Engineer: The target is an ANTAR domain-containing protein from Lentzea, possibly just one domain of it: MATELDEPSSRQQRAIALEKLDNAVCTALAGIDEDEARRGLQEALAGCSAVHASVSPQVMGCVEAAGEHLRYGERMEARMLLTLAHRLLSRVSRPMAVPAPSTPGDVVLGR

The starting antibody Fv, numbered sequentially along each chain, is: VH: QVQLQQSDAELVKPGASVKISCKASGYNFIFFFMHWAKQKPEQGLEWIGYIFPLLGETKYNEKFKGKATLTADKSSSTAYMQLNSLTSEDSAVYFCKRHRKGHWGQGTTLTVSS VL: DIQMTQSPASLSVSVGETVTITCRASENIDNDLAWYQQKQGKSPQLLVYAASNLEDGVPSRFSGSGSGTQYSLKINSLQSEDFGSYYCQHYNWDPQTFGGGTRLEIK

Modelled complex:
Amino acid sequence: MATELDEPSSRQQRAIALEKLDNAVCTALAGIDEDEARRGLQEALAGCSAVHASVSPQVMGCVEAAGEHLRYGERMEARMLLTLAHRLLSRVSRPMAVPAPSTPGDVVLGR
Amino acid sequence: QVQLQQSDAELVKPGASVKISCKASGYNFIFFFMHWAKQKPEQGLEWIGYIFPLLGETKYNEKFKGKATLTADKSSSTAYMQLNSLTSEDSAVYFCKRHRKGHWGQGTTLTVSS
Amino acid sequence: DIQMTQSPASLSVSVGETVTITCRASENIDNDLAWYQQKQGKSPQLLVYAASNLEDGVPSRFSGSGSGTQYSLKINSLQSEDFGSYYCQHYNWDPQTFGGGTRLEIK
Repeated sequence: MATELDEPSSRQQRAIALEKLDNAVCTALAGIDEDEARRGLQEALAGCSAVHASVSPQVMGCVEAAGEHLRYGERMEARMLLTLAHRLLSRVSRPMAVPAPSTPGDVVLGR
Repeated sequence: QVQLQQSDAELVKPGASVKISCKASGYNFIFFFMHWAKQKPEQGLEWIGYIFPLLGETKYNEKFKGKATLTADKSSSTAYMQLNSLTSEDSAVYFCKRHRKGHWGQGTTLTVSS
Repeated sequence: DIQMTQSPASLSVSVGETVTITCRASENIDNDLAWYQQKQGKSPQLLVYAASNLEDGVPSRFSGSGSGTQYSLKINSLQSEDFGSYYCQHYNWDPQTFGGGTRLEIK
């Protein structure tokens, strides 16, 4: 019989990593220092990779592009991308309240 | 390495329409806003608008509403700008650019000649 | 719309001189300002972003400064390759707008 504690613990670690990614997205949306926001997003993505949490291509693309916009101080574009990322991550986990940045109209979520 | 390759110069008659292309490479096209700018000879630059290819969302400088139409083809990583009802005032160099300030295409010269 | 007033419109200067170009915004742009160099027949090239951050590969003789509504680009010890046109641009709010430009010519 395989160790059942390792299986639930691994699933919990992946869920926690995805929650930390969503928290980093929400922190960046709160308008904190742009360099700190970029660092937090990169750390959260690395955390997901370390435990093999599955980050969808759309979430990955939005977070990475938002980081590029934040590097240049392009806050409006970054906010649109991070809002999309949060909505996608919320469909994977329980919904969380998010400050009201603009809402994209026609996002197609691949699951 | 980001590259934006624009279509060739155009010589057109007043009243016509033209469609300028901007093919992107070196980055994930659909997740970045593509902006367009106009520069008349010996004059400053004007922002035309943007398209966000993932959602097809556009925003226009009021000056260019009705003049410019921005589209994108996600499968070819190409953004397009159509200019309608051309007059000599539309003669300019048009640039695509990936960020509000960042990487620029090489420019497309449009000459509207009667 | 936020208006950018760039001055001077032109300068005639010699190699080795120090030049300062200014831009004023009609409202606070929160350091969301870029400076570009444009050679004749070429696309603009980014020099400075976020008011004071030098883009990679730009010589250190270029520097940007300012805050709020007033910003400057300084070029120390002009080189022959620095002649051309310079533009400021804000990206704080839509529509983005550009300064009228500064033509920097050899004296």

Analyst: Every structure and binding outcome here is a prediction, and nothing has been measured.

Engineer: The first variant combines VH p.Phe31Arg, VH p.Phe32Tyr and VL p.Tyr49His. VH Phe31 rests on the target's Gln58, Gly61 and Cys62, VH Phe32 on Ala65 and Glu68, and VL Tyr49 on Tyr72. Is it predicted to bind worse?

Analyst: Yes, far worse, so the starting design remains the baseline. The complex cannot be placed reliably, and the substitutions' effects cannot be separated.

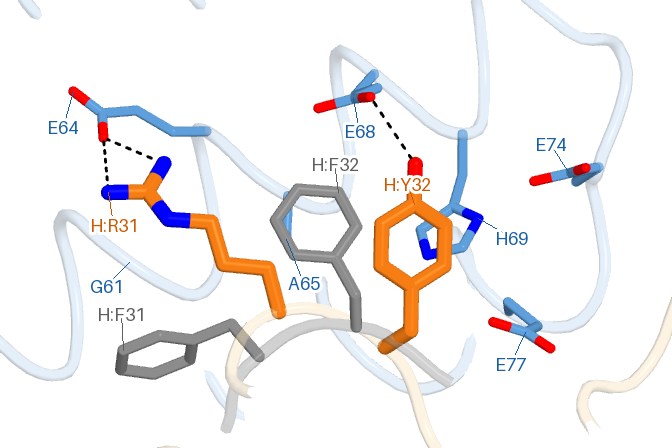
VH p.Phe31Arg and p.Phe32Tyr near the target's Gly61, Ala65 and Glu68, with old side chains gray, new ones orange and target residues blue. In every panel, a dashed line is a polar contact in that particular model; the text goes by what most predictions agree on, which may be fewer bonds.

Engineer: VH Phe33 lies against the target's Glu77 and Met80. Should we consider p.Phe33Tyr a predicted downgrade?

Analyst: Yes, a large one, and it is dropped. No dependable binding arrangement emerges. Tyrosine adds only a hydroxyl, so the ring tip may lack room.

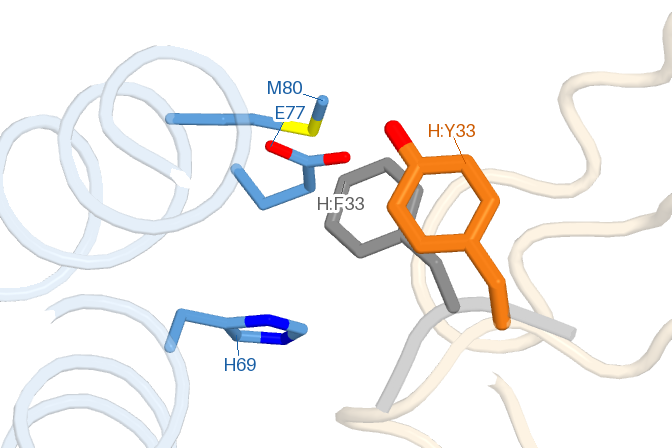
VH p.Phe33Tyr with the target's His69, Glu77 and Met80.

Engineer: VL Asp30 forms a salt bridge with the target's Arg75. Good or bad for predicted binding: p.Asp30Tyr?

Analyst: Neither, so the baseline stands. The tyrosine finds no lasting contact, and VH Leu55 leaves the target's Val107. The bridge seems dispensable, perhaps because VL Asp32 also pairs with Arg75.

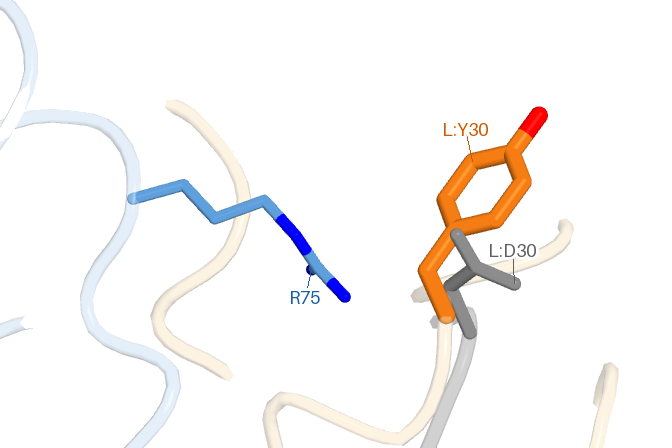
VL p.Asp30Tyr with the target's Arg75.

Engineer: VH Phe52 sits on the target's Met80 and Leu81. Is the p.Phe52Asp variant expected to bind worse?

Analyst: Yes, far worse, and it is discarded. Its position on the target is uncertain. A short, charged side chain probably suits this hydrophobic patch poorly, since burying it sacrifices its hydration.

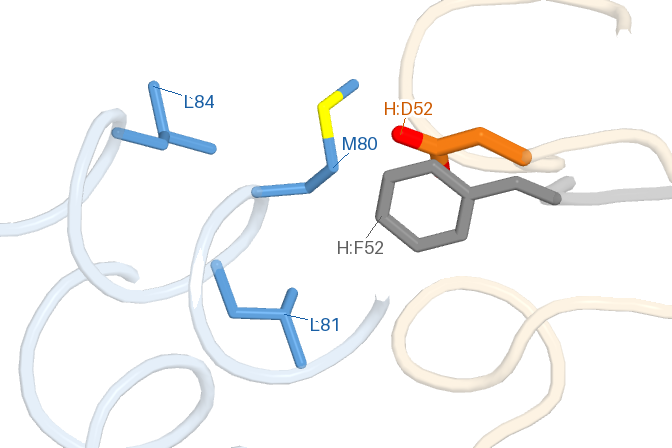
VH p.Phe52Asp with the target's Met80, Leu81 and Leu84.

Engineer: VH Arg100 lies against the target's Glu74 and Glu77, with a backbone hydrogen bond to the former and a salt bridge to the latter. Would p.Arg100Gly be a computed downgrade?

Analyst: No, an upgrade, and it becomes the baseline. Glycine keeps the backbone bond, although VH His99 loses its hydrogen bond to Glu74 and VH Leu55 leaves Val107. Fitting the bulky arginine may cost more than its salt bridge returns.

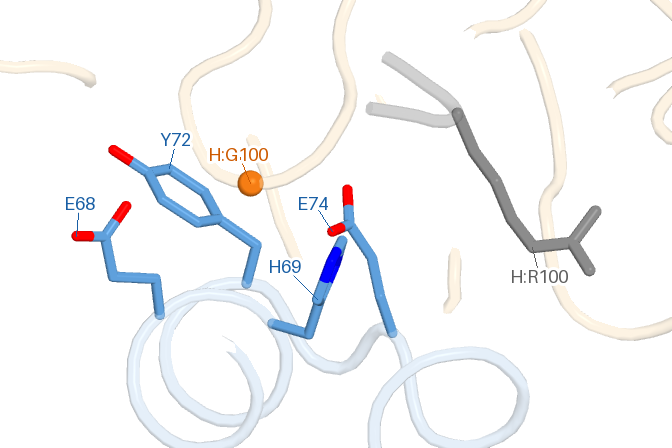
VH p.Arg100Gly near the target's Glu68, His69, Tyr72 and Glu74, with the old binder laid onto the new pose.

Engineer: VH Tyr50 only grazes the target's Met80. Is p.Tyr50Phe good or bad for modelled binding?

Analyst: Neither, and the tyrosine stays. Phenylalanine has no persistent target contact, so the hydroxyl appears to contribute little.

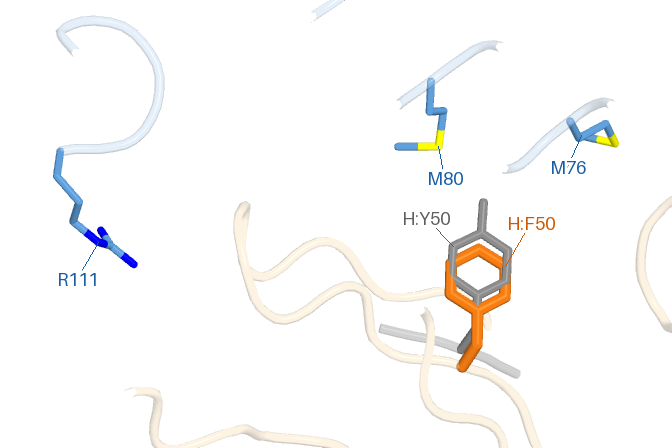
VH p.Tyr50Phe with the target's Met76, Met80 and Arg111.

Engineer: Back to VH Phe31, over the target's Gln58, Gly61 and Cys62. Is p.Phe31Leu predicted to weaken binding?

Analyst: Yes, greatly, so we keep phenylalanine. Leucine touches Gly61 and Ala65 instead. VH His35 and His99 lose hydrogen bonds to Glu77, and VH Arg98 loses a salt bridge to Glu68, despite new bonds from VH His99 to Glu74 and the VH Gly100 backbone to Tyr72. The target's Gly61 leaves a flat spot on the helix, which a ring likely covers better than a branched chain.

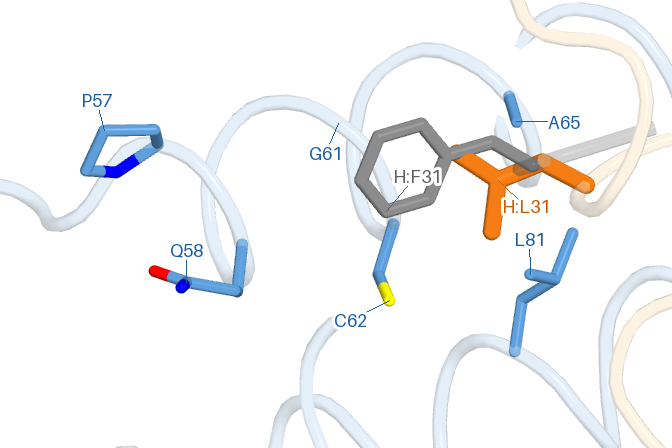
VH p.Phe31Leu with the target's Gln58, Gly61, Cys62 and Ala65.

Engineer: Next come VH p.Phe32Leu, VH p.Lys101Tyr and VL p.Tyr49Gln. VH Phe32 contacts the target's Ala65 and Glu68, VH Lys101 brushes Glu68 and Tyr72, and VL Tyr49 rests on Tyr72. Does this count as a predicted downgrade?

Analyst: Yes, a severe one, and the baseline holds. There is no trustworthy model of the complex. Losing aromatic contacts may matter, but no single substitution can be blamed.

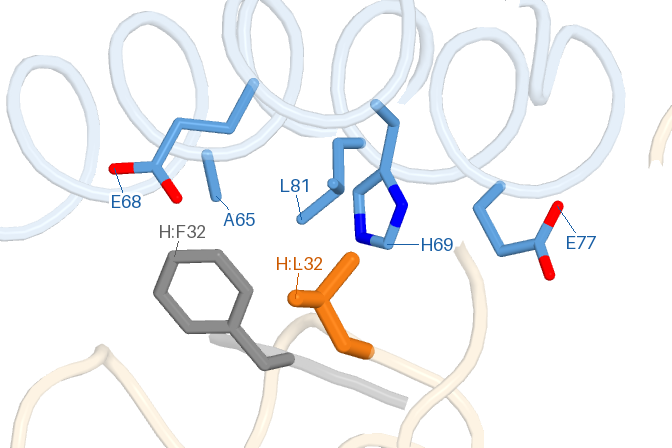
VH p.Phe32Leu near the target's Ala65, Glu68 and His69, with the variant laid onto the earlier design's pose.

Engineer: VH Gly100 hydrogen-bonds through its backbone to the target's Glu74. Good or bad for computed binding: p.Gly100Ala?

Analyst: Good, and this is the new baseline. Alanine keeps that bond and nestles against Glu68 and His69. VH Lys101 settles on Tyr72, and VL Asn92 bonds to the backbone of Gly73 and Arg75, while VL Tyr91 leaves Gly73. A methyl group plausibly fills a small space and steadies the loop without arginine's bulk.

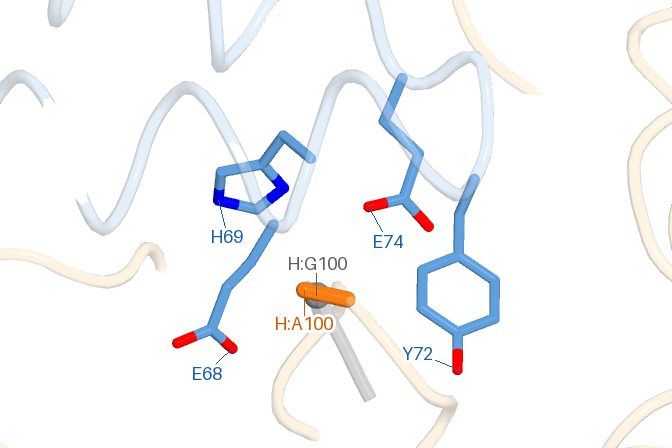
VH p.Gly100Ala with the target's Glu68, His69, Tyr72 and Glu74.

Engineer: Now take VH p.Tyr50Arg, VL p.Tyr49His and VL p.Asn92Gly. VH Tyr50 currently touches the target's Met76, and VL Tyr49 touches Tyr72. VL Asn92 bonds to the backbone of Gly73, Arg75 and Met76 and lies against Glu74 and Arg75. Is this variant expected to bind worse?

Analyst: Yes, worse, so it is set aside. VH Arg50 only skims Met80, and VL Gly92 only skims Met76. VL His49 keeps the Tyr72 contact and bonds to the backbone of Arg71. Losing the asparagine's hydrogen bonds is a plausible cause, though no variant isolates it.

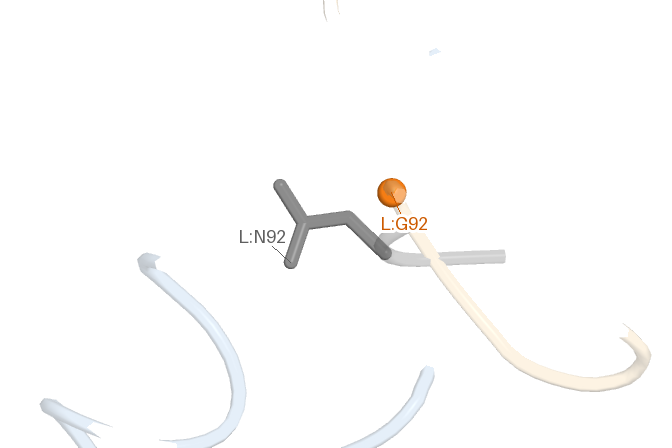
VL p.Asn92Gly, with the old binder laid onto the new pose and no target residue close enough to draw.

Engineer: Consider VH p.Phe31Asp, VH p.Lys101His and VL p.Tyr91Ser. VH Phe31 covers the target's Gln58, Gly61 and Cys62, and VH Lys101 leans on Tyr72. VL Tyr91 bonds to the Tyr72 backbone and touches Glu74. Is that a downgrade in the predictions?

Analyst: Yes, a large one, and none is kept. VH Asp31 hardly reaches Ala65 and Leu81, the other new residues make no stable contact, and the bridge from VH Arg98 to Glu68 goes. This fits a need for the ring at VH 31, but the other substitutions may contribute.

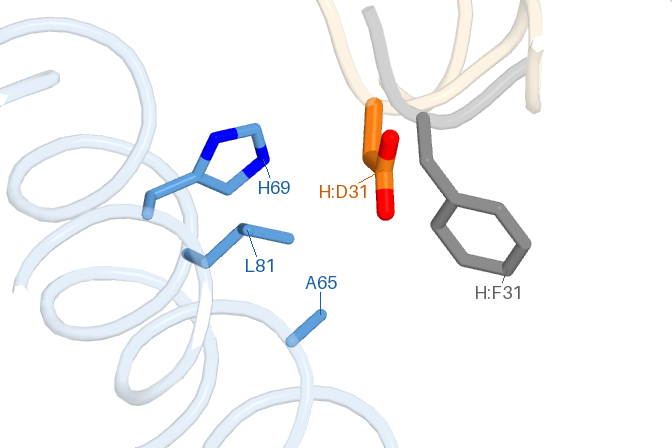
VH p.Phe31Asp near the target's Ala65, His69 and Leu81, with the old binder laid onto the new pose.

Engineer: In VH, Phe32 meets the target's Ala65 and Glu68, and Leu55 meets Leu84. Ala100 touches Glu68 and His69, with its backbone bonded to Glu74. Good or bad for predicted binding: p.Phe32Asn, p.Leu55Val and p.Ala100Arg together?

Analyst: Very bad, so the baseline is unchanged. VH Asn32 and Val55 only graze their old partners. VH Arg100 keeps the backbone bond and forms salt bridges with Glu74 and Glu77, but lacks alanine's contacts with Glu68 and His69. Charge pairing apparently cannot offset the combined loss of close fit.

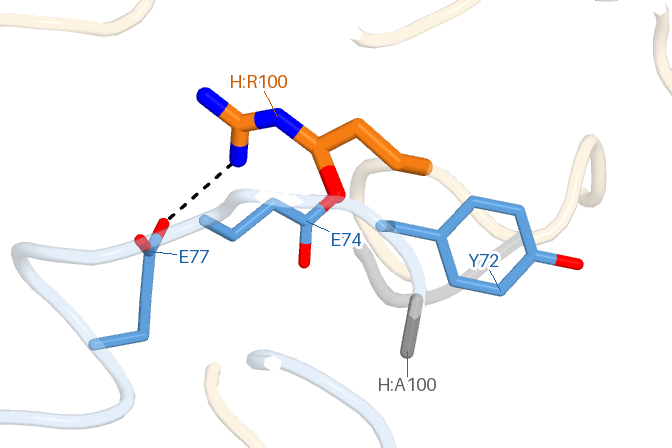
VH p.Ala100Arg near the target's Tyr72, Glu74 and Glu77, with the old binder laid onto the new pose.

Engineer: VH Lys101 rests against the target's Tyr72. Is the p.Lys101Pro variant modelled as a weaker binder?

Analyst: Yes, weaker, and lysine stays. Proline still touches Tyr72, but VH Arg98 loses Glu68, VH Tyr50 loses Met76 and VL Glu55 loses Tyr72. Its rigid backbone may shift CDR-H3 and its neighbours.

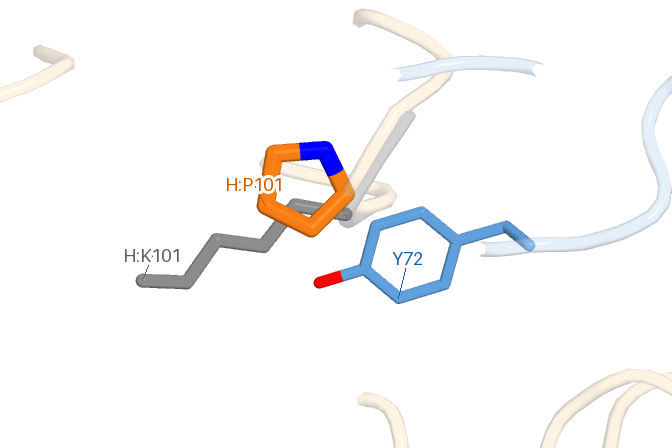
VH p.Lys101Pro with the target's Tyr72.

Engineer: Should VH p.Phe31Asn, replacing the ring over the target's Gln58, Gly61 and Cys62, be considered a predicted downgrade?

Analyst: Yes, a steep one, and it is not carried forward. Asparagine retains only Gly61, and the bridge from VH Arg98 to Glu68 disappears. As with leucine, a smaller side chain seems unable to span this surface.

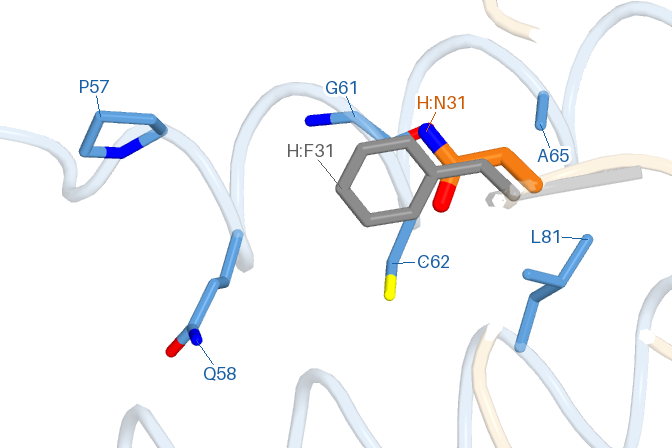
VH p.Phe31Asn with the target's Gln58, Gly61, Cys62 and Ala65.

Engineer: VH Phe33 now contacts the target's Glu77, Met80 and Leu81, and VH Tyr50 contacts Met76. VL Tyr91 bonds to the Tyr72 backbone and touches Glu74. Good or bad for expected binding: VH p.Phe33Asn, VH p.Tyr50Asn and VL p.Tyr91Asn?

Analyst: Good, and all three enter the baseline. VH Asn33 stays against Glu77 and Met80 and adds a hydrogen bond to Glu77. VH Asn50 has no consistent contact, and VL Asn91 lightly brushes Glu74, Met76 and Glu77. VH Phe32 gains His69 and VH Phe52 gains Leu84. At Arg75, a backbone bond from VL Asp30 appears and the VL Asp32 salt bridge goes. Smaller side chains may let the remaining rings seat more closely, but the credit belongs to the combination.

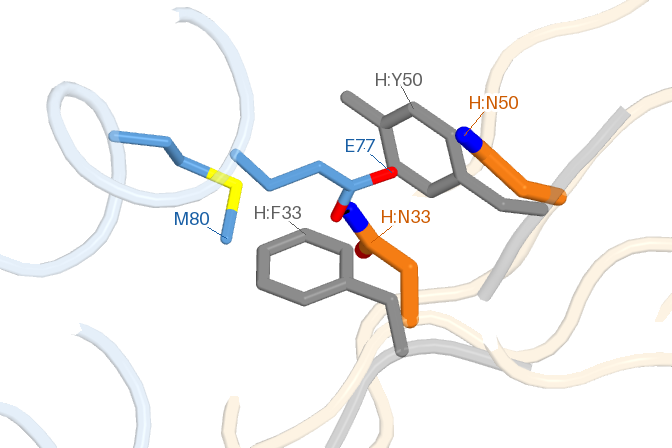
VH p.Phe33Asn and p.Tyr50Asn near the target's Glu77 and Met80, with the old binder laid onto the new pose.

Engineer: Which design is best overall?

Analyst: That last variant, which differs from the start by VH p.Phe33Asn, p.Tyr50Asn and p.Arg100Ala, plus VL p.Tyr91Asn. It is predicted to bind far better, with a confidently modelled interface: VH: QVQLQQSDAELVKPGASVKISCKASGYNFIFFNMHWAKQKPEQGLEWIGNIFPLLGETKYNEKFKGKATLTADKSSSTAYMQLNSLTSEDSAVYFCKRHAKGHWGQGTTLTVSS VL: DIQMTQSPASLSVSVGETVTITCRASENIDNDLAWYQQKQGKSPQLLVYAASNLEDGVPSRFSGSGSGTQYSLKINSLQSEDFGSYYCQHNNWDPQTFGGGTRLEIK

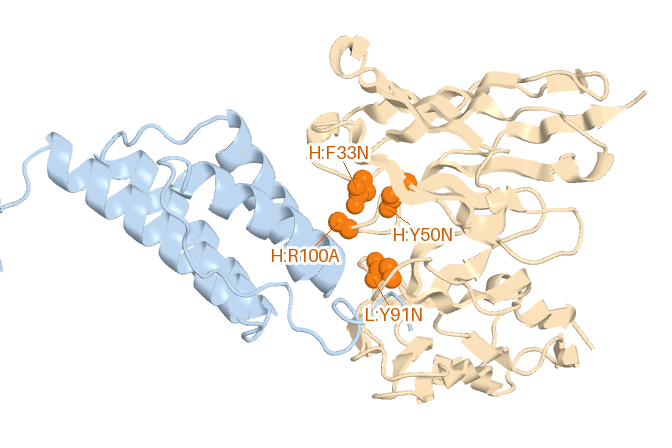
The whole final complex, with the target pale blue, the binder pale orange and side chains that differ from the start as orange spheres.

Engineer: What does this target want from a binder?

Analyst: The predictions favor phenylalanine at VH 31, over the target's Gln58, Gly61 and Cys62, and at VH 52, over Met80, Leu81 and Leu84. VH Phe32 covers Ala65, Glu68 and His69, though it is never substituted alone. VH 100 does best with a small side chain, alanine ahead of glycine, and its backbone bonded to Glu74.

In the favored design, VH Asn33, His35 and His99 hydrogen-bond to the target's Glu77, and VH Arg98 pairs with Glu68. VH Lys101, VL Leu46 and VL Tyr49 gather around Tyr72. VL 30 and VH 50 look more tolerant.

The predictions argue against smaller side chains at VH 31, tyrosine at VH 33, aspartate at VH 52 and proline at VH 101. They also discourage arginine at VH 100, where close fit appears to matter more than an extra salt bridge.